User: What chemical problem does this site on a Streptomycetaceae HNH endonuclease pose for a minibinder of 89 residues?

Target: MKSHSKRREAIARGNNAAARLRRAVRKAVRGTCARCLTDYLPSAVDIDHIIPLSRGGEDVDSNVQVLCKLCHKLKTNEDFNRKPLPF

Starting binder: QPVSEWSREEKADLYRFFMRLLHWLFDRLEGTPEGEGPMPPGYEYYAGKSPEVGRLLEEAVRELRRTKDSDEFVEVASRYEREMRRLLQ

In silico complex, binder last:
Amino acid sequence: MKSHSKRREAIARGNNAAARLRRAVRKAVRGTCARCLTDYLPSAVDIDHIIPLSRGGEDVDSNVQVLCKLCHKLKTNEDFNRKPLPF
Amino acid sequence: QPVSEWSREEKADLYRFFMRLLHWLFDRLEGTPEGEGPMPPGYEYYAGKSPEVGRLLEEAVRELRRTKDSDEFVEVASRYEREMRRLLQ
């Protein structure tokens, strides 16, 4: 049981970055939106895959971010070629 | 003052204010408790600082208030965010 559980945990950690981030947000009782940089209650944020899984993104720490509800919708609607802000 | 003459920090502050304004309007549309508060401070400051910014903020608020649901709101907000990004280039 212990070795099986540790193996299952290791596999989950390798492909479970979104769930880990959600838990961290809930534990902190706060999520900072990566786009608008404002703090929200955990219930007011989504965990987003920067490159969607449907487009080949992986569920790894480098590909997850916290977005508030509005910024998540804007990101989904956004042109991928948008230029970075000049500041 | 033309926005092209603003410092990098001033441009970042305007963008953050604009995003707070969009969020407040969205929360009002959704009927959440966050939307029952006052408009984020800064509107008159930025509008007074540049007529171009003032026109963009006024148009955005007017058009976003007319939206009927979140899908329409996001479509309109995306256009004004794009305009704001262009202004800050």

Advisor: The binder must cover nonpolar groups while accommodating charges beside them. The target's Cys36, Tyr40, Leu70 and Leu74 offer surface to pack against, among its positive Arg35, Lys69 and Lys73, polar Asn77 and negative Glu78. The binder meets this mixture with helices 1 and 4. All structures and outcomes here are computed, with no experiment behind them.

User: Each step alters the best design so far and is compared with it. The first makes K11Y and H23I in helix 1. Lys11 touches target Phe87, while His23 contacts target Cys36, Cys68 and Leu70 and hydrogen-bonds to Tyr40. Is the pair favourable or unfavourable?

Advisor: Unfavourable, by prediction. Tyr11 finds no steady partner, and Ile23 keeps only target Cys36 and Leu70. Isoleucine's side chain cannot hydrogen-bond, which may explain part of the loss.

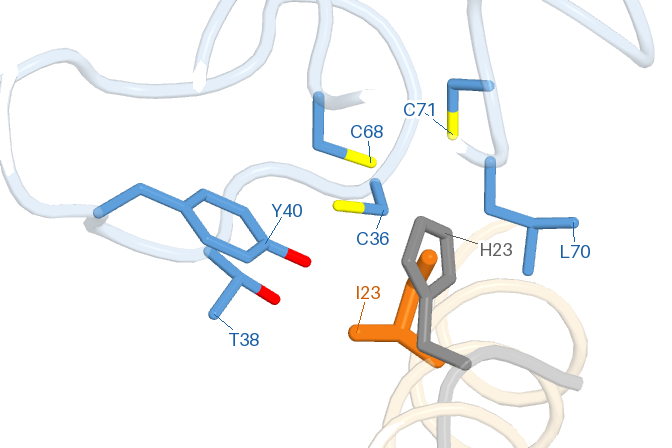
H23I near target Cys36, Tyr40 and Leu70, with the old side chain gray, the new one orange and target residues blue. The close-ups each come from a single predicted structure, whose polar contacts are dashed; a bond that most other predictions lack is treated as absent in the text.

User: Next come R8K and R85E. Arg8 touches target Phe87 and bonds to the Pro86 backbone; Arg85, in helix 4, touches target Arg82 and Leu85, near Arg35. A help, a hindrance or neither?

Advisor: Neither, in the model, so the starting design stays. Lys8 has no steady contact, and Glu85 rests on target Pro86. Relief of charge repulsion might offset the lost contacts.

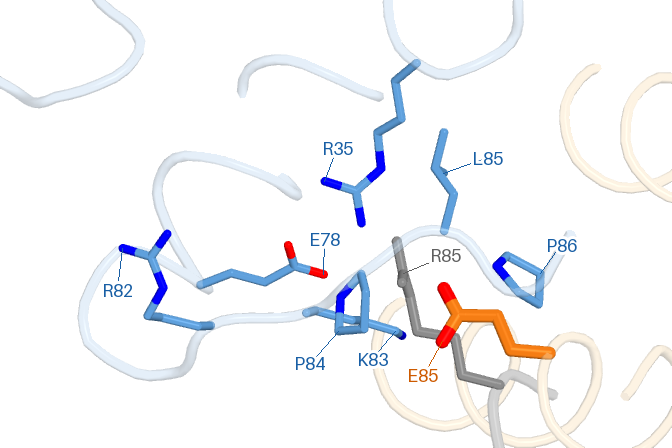
R85E near target Arg35, Arg82 and Pro86.

User: In helix 4, Val74 sits against target Lys73 and Asn77, and Glu81 forms a salt bridge with target Arg35. Do V74K and E81M make a weaker or stronger partner?

Advisor: Far weaker, it is predicted, with no reliable binding arrangement. Placing lysine beside a target lysine and removing a salt bridge could both contribute.

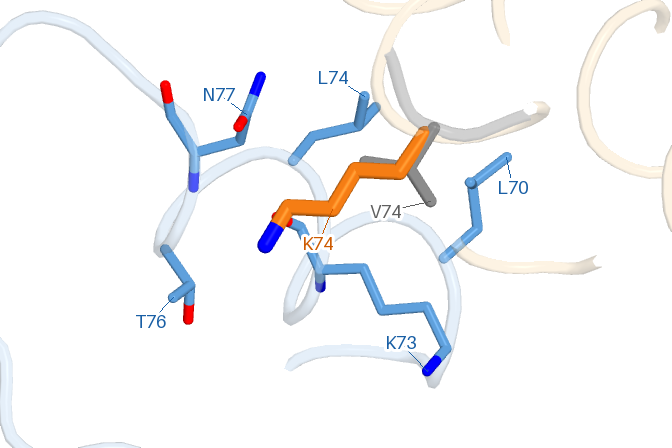
V74K laid onto the earlier pose, near target Lys73, Leu74 and Asn77.

User: In helix 1, Ala12 touches target Phe87, and Phe26 lies against target Leu70 and Lys73. State whether A12L with F26Y is favourable or unfavourable.

Advisor: Favourable, as computed, and both replacements carry forward. Leu12 grazes target Leu37, while Tyr26 keeps the same partners. Its hydroxyl may suit a partly polar environment, but neither replacement can be credited alone.

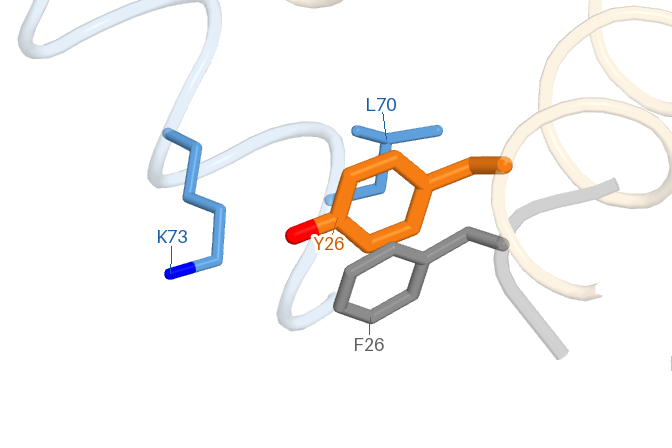
F26Y beside target Leu70 and Lys73.

User: Tyr26 now covers target Leu70 and Lys73, and Val74 meets target Lys73, Leu74 and Asn77. What is your verdict on Y26G with V74L?

Advisor: A large predicted hindrance, leaving the binder's placement uncertain. Glycine removes a packing side chain and can loosen a helix, while leucine may fit poorly in valine's space.

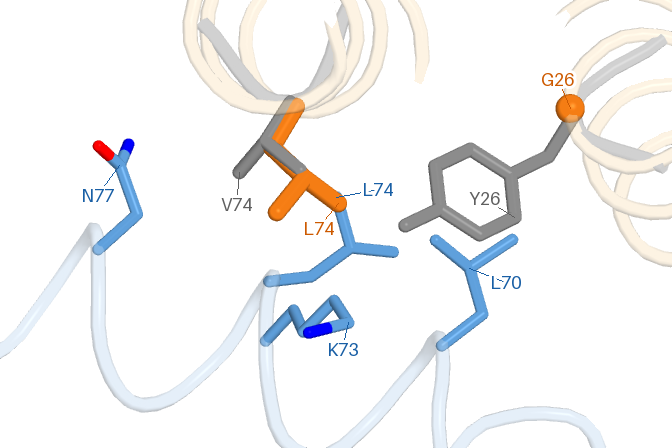
V74L and Y26G laid onto the earlier pose, near target Leu70, Lys73 and Asn77.

User: His23 bonds to target Tyr40 and touches Cys36, Cys68 and Leu70; the binder's loop residue Ser50 has no steady contact. Is the H23R and S50N variant weaker or stronger?

Advisor: Weaker, the model suggests. The binder shifts, setting Arg23 against target Tyr40, Lys69 and Leu70 without the hydrogen bond, while Asn50 stays uninvolved. Arginine is perhaps too long to reproduce histidine's geometry.

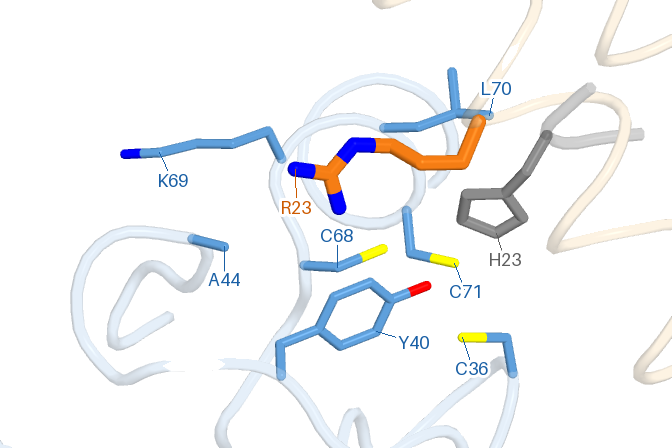
H23R near target Tyr40, Lys69 and Leu70.

User: Ala77, in helix 4, grazes target Leu74, and Glu81 pairs with target Arg35. Are A77S and E81Q favourable or unfavourable?

Advisor: Strongly unfavourable, by prediction. Ser77 still grazes target Leu74, and Gln81 touches it while hydrogen-bonding to target Arg35. Helix 1 gains contacts with target Leu85 and Phe87, but binder His23 loses its hydrogen bond and Val74 loses packing. A neutral amide may be a poor substitute for the charged group.

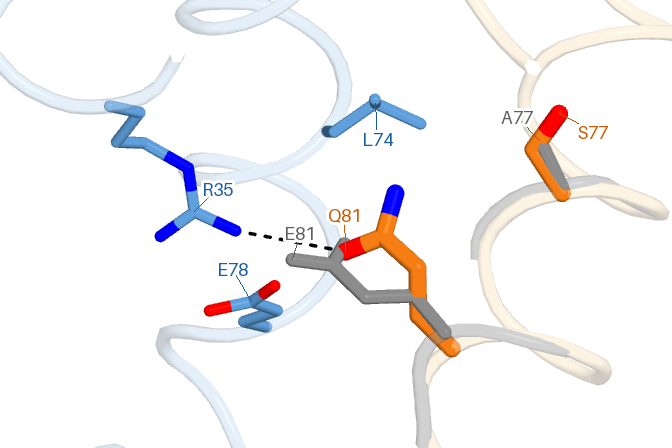
E81Q and A77S near target Arg35, Leu74 and Glu78, with the old binder laid onto the new pose.

User: Tyr26 and Val74 share target Lys73, with the former also on target Leu70 and the latter on Leu74 and Asn77. Do Y26F and V74K help or hinder?

Advisor: They hinder greatly in the model, which settles on no dependable pose. Phenylalanine is tolerated in the starting design, so suspicion falls on the new positive charge near target Lys73.

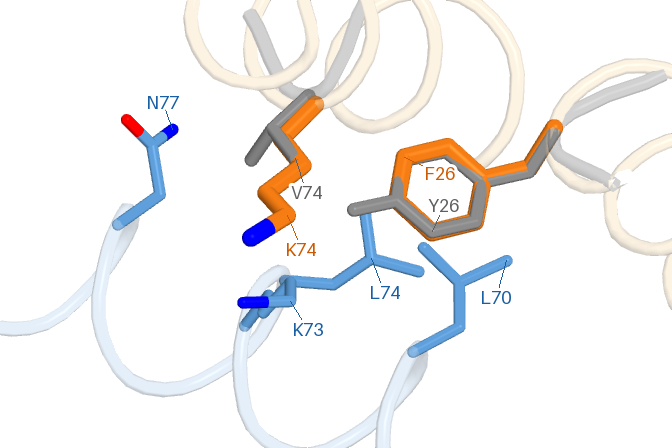
V74K and Y26F laid onto the earlier pose, near target Leu70, Lys73 and Asn77.

User: W6F changes a loop residue with no steady contact, and Y26L replaces the ring on target Leu70 and Lys73. Weaker or stronger?

Advisor: Weaker, as computed. Phe6 stays uninvolved, Leu26 keeps both partners, and binder Glu30 gains a salt bridge with target Lys69. These contacts do not explain the decline.

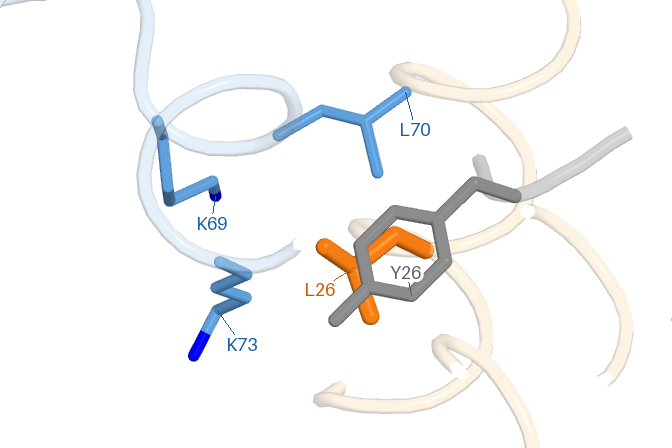
Y26L near target Lys69, Leu70 and Lys73.

User: Arg16 in helix 1 brushes target Leu37, and Glu75 in helix 4 brushes target Asn77. Is R16I with E75K favourable or unfavourable?

Advisor: Neither; the prediction looks neutral, and the pair is not kept. Ile16 settles against target Leu37, while Lys75 only skims target Asn77. Both positions seem peripheral in this design.

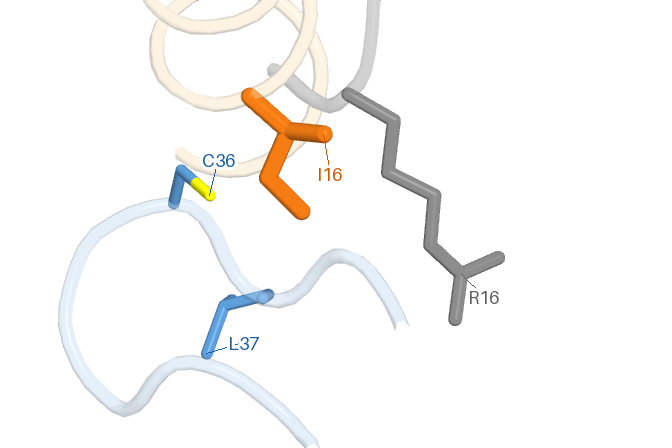
R16I beside target Cys36 and Leu37.

User: Ala77 lightly touches target Leu74, and Arg85 lies near the like charge of target Arg35. Your verdict on A77P with R85Q?

Advisor: A severe predicted hindrance, with no trustworthy placement. Proline lacks the backbone hydrogen that a helix needs, so it probably distorts helix 4, though its effect is not isolated.

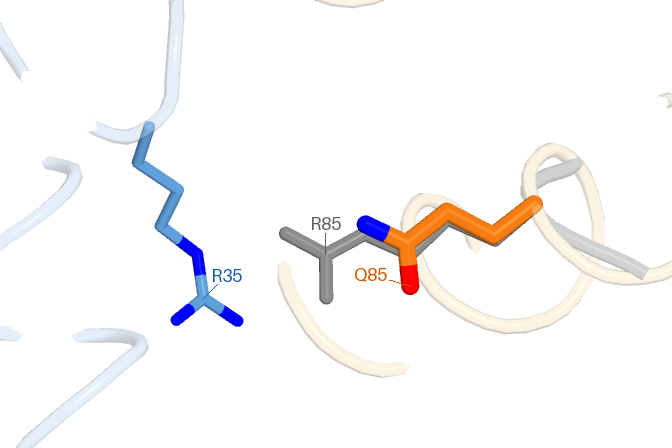
R85Q laid onto the earlier pose, near target Arg35.

User: In helix 1, Tyr15 grazes target Arg35, and His23 bonds to target Tyr40 amid Cys36, Cys68 and Leu70. Do Y15L and H23R give a weaker or stronger partner?

Advisor: Weaker, according to the model. Leu15 has no lasting contact, and Arg23 touches only target Leu70. Losing histidine's packing and hydrogen bond is again a plausible cause.

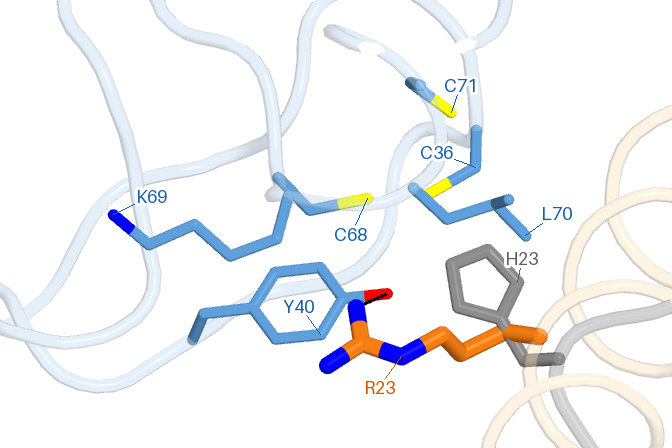
H23R near target Cys36, Tyr40 and Leu70.

User: Met19 in helix 1 rests on target Cys36, and Arg85 remains near target Arg35. State whether M19L with R85F is favourable or unfavourable.

Advisor: Unfavourable, as modelled. Leu19 touches target Arg35 and Cys36, Phe85 reaches target Pro86, and further contacts form with target Phe87. However, His23 loses its hydrogen bond and Val74 leaves target Leu74, which may outweigh the gains.

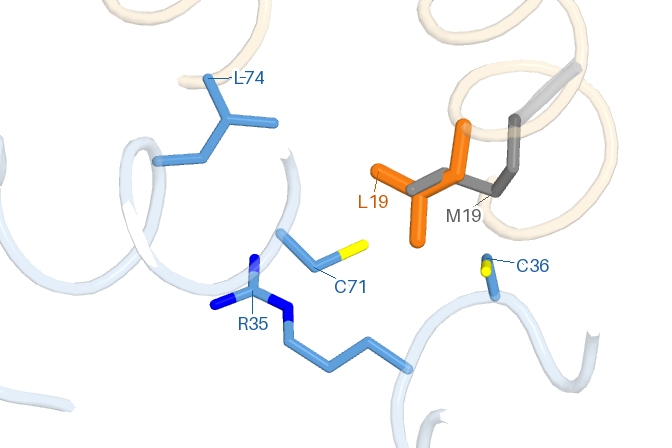
M19L near target Arg35 and Cys36.

User: The binder's loop residue Glu36 has no steady contact, and Ser78 in helix 4 hydrogen-bonds to target Asn77. Are E36R and S78G a help, a hindrance or neither?

Advisor: A predicted help, and both join the best design so far. Arg36 has no steady partner either, and Gly78 gives up the bond, merely brushing target Leu74. The contacts leave this gain unexplained.

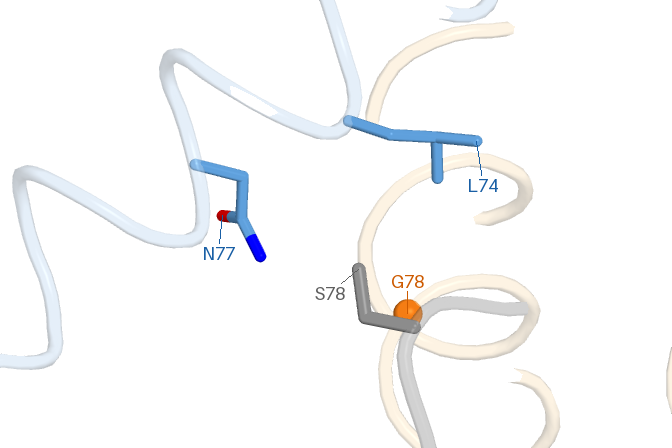
S78G near target Leu74 and Asn77.

User: In helix 1, Leu22 skims target Leu70, and Tyr26 covers target Leu70 and Lys73. Is the L22Q and Y26F variant weaker or stronger?

Advisor: Weaker, by prediction. Both positions keep their contacts, while binder Glu81 comes near the negative target Glu78. That repulsion, the missing hydroxyl or a polar glutamine beside target Leu70 could be responsible.

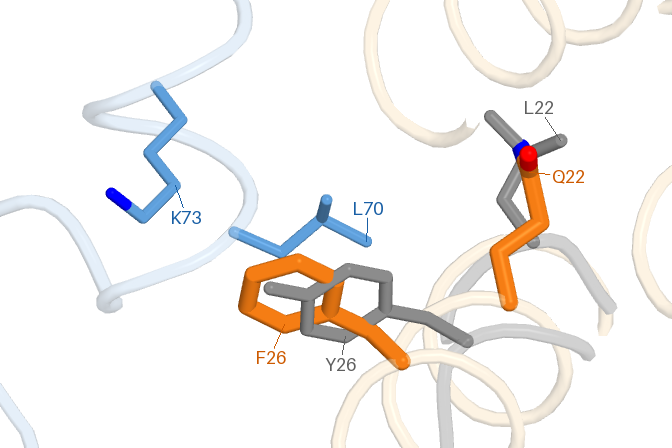
Y26F and L22Q beside target Leu70 and Lys73.

User: H23N replaces the histidine bonded to target Tyr40, and Y26L the ring on target Leu70 and Lys73. Favourable or unfavourable?

Advisor: Unfavourable, as computed. Asn23 bonds to target Tyr40 and the Leu70 backbone, but the binder shifts. Leu26 keeps only target Lys73, and Val74 loses target Asn77. The new bonding may come at the expense of fit elsewhere.

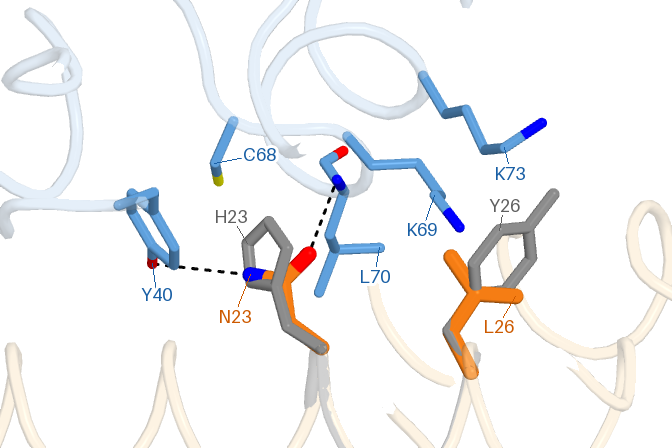
H23N and Y26L near target Tyr40, Leu70 and Lys73, with the old binder laid onto the new pose.

User: Tyr15 just reaches target Arg35, and Tyr26 still lies on target Leu70 and Lys73. Your verdict on Y15F with Y26L?

Advisor: A help, in the model, and both carry forward. Phe15 meets target Cys36, and Leu26 keeps both partners. Binder Arg16 now bonds to the target's Leu37 backbone, Arg20 touches target Thr38, and His23 trades packing on target Cys36 for Tyr40. Helix 1 may be better seated. Since Y26L also appears in losing pairs, its value may depend on the residues accompanying it.

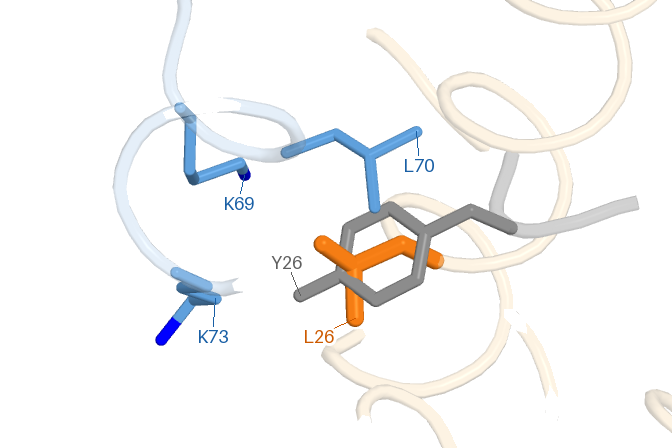
Y26L beside target Lys69, Leu70 and Lys73.

User: Met19 touches target Cys36, and Val74 meets target Lys73, Leu74 and Asn77. Do M19L and V74I make a weaker or stronger partner?

Advisor: Much weaker, it is predicted. Ile74 keeps the same partners and Leu19 adds target Arg35, but binder Arg16 loses its backbone bond and Glu30 its salt bridge to target Lys73. Small changes in shape may disturb polar contacts elsewhere.

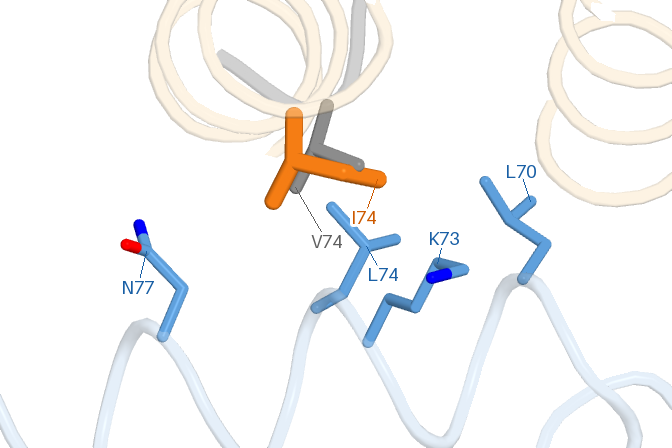
V74I near target Lys73, Leu74 and Asn77.

User: Arg16 bonds to the target's Leu37 backbone, and His23 bonds to target Tyr40 while touching Cys68, Lys69 and Leu70. Are R16L and H23T favourable or unfavourable?

Advisor: Strongly unfavourable, as modelled. Leu16 rests on target Leu37, and Thr23 hardly reaches target Tyr40 and Leu70. The lost hydrogen bonds and ring packing are the likely cost.

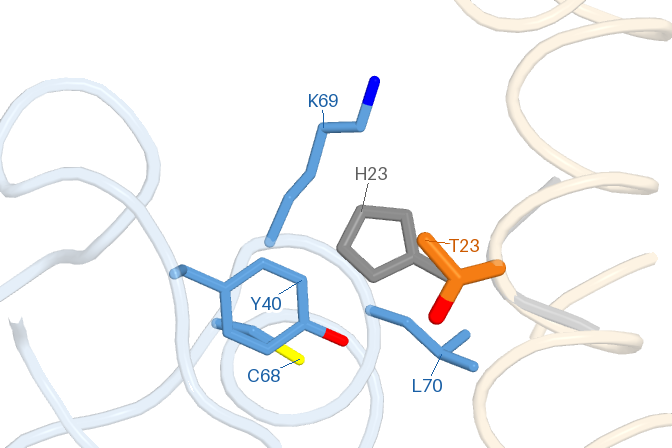
H23T near target Tyr40, Cys68, Lys69 and Leu70.

User: Which design is best overall?

Advisor: The one carrying A12L, Y15F, F26L, E36R and S78G. It is predicted to be far better than the start, with a confidently modelled interface.

Final binder: QPVSEWSREEKLDLFRFFMRLLHWLLDRLEGTPEGRGPMPPGYEYYAGKSPEVGRLLEEAVRELRRTKDSDEFVEVAGRYEREMRRLLQ

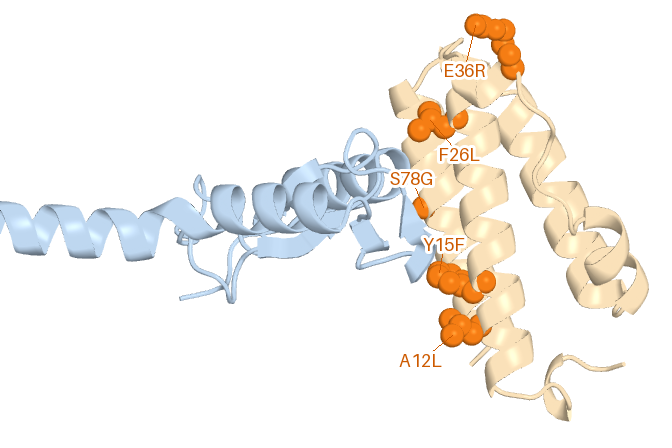
The final complex, with the target pale blue, the binder pale orange and side chains that differ from the start as orange spheres.

User: What does this target want from a binder?

Advisor: On helix 1, the predictions favour His23, whose compact ring both packs around target Leu70 and bonds to target Tyr40. Around it they favour nonpolar side chains: Phe15 and Met19 on target Cys36, and leucine or an aromatic ring at position 26, depending on context, across target Leu70 and Lys73. Polar contacts complete that face in the final model, with Arg16 bonding to the target backbone, Asp27 and Glu30 pairing with target Lys69, and Glu30 also reaching target Lys73.

On helix 4, they favour the small, nonpolar Val74 against target Lys73, Leu74 and Asn77, and the negative Glu81 opposite target Arg35. The hydrogen bond from binder Ser78 appears dispensable.

Because the replacements come in pairs, individual blame remains an inference. Still, the predictions argue against replacing His23, putting leucine at binder position 19 or glycine at 26, enlarging or charging 74, introducing proline at 77, and neutralising 81. They favour preserving the central packing and polar pairs over adding contacts at the edge.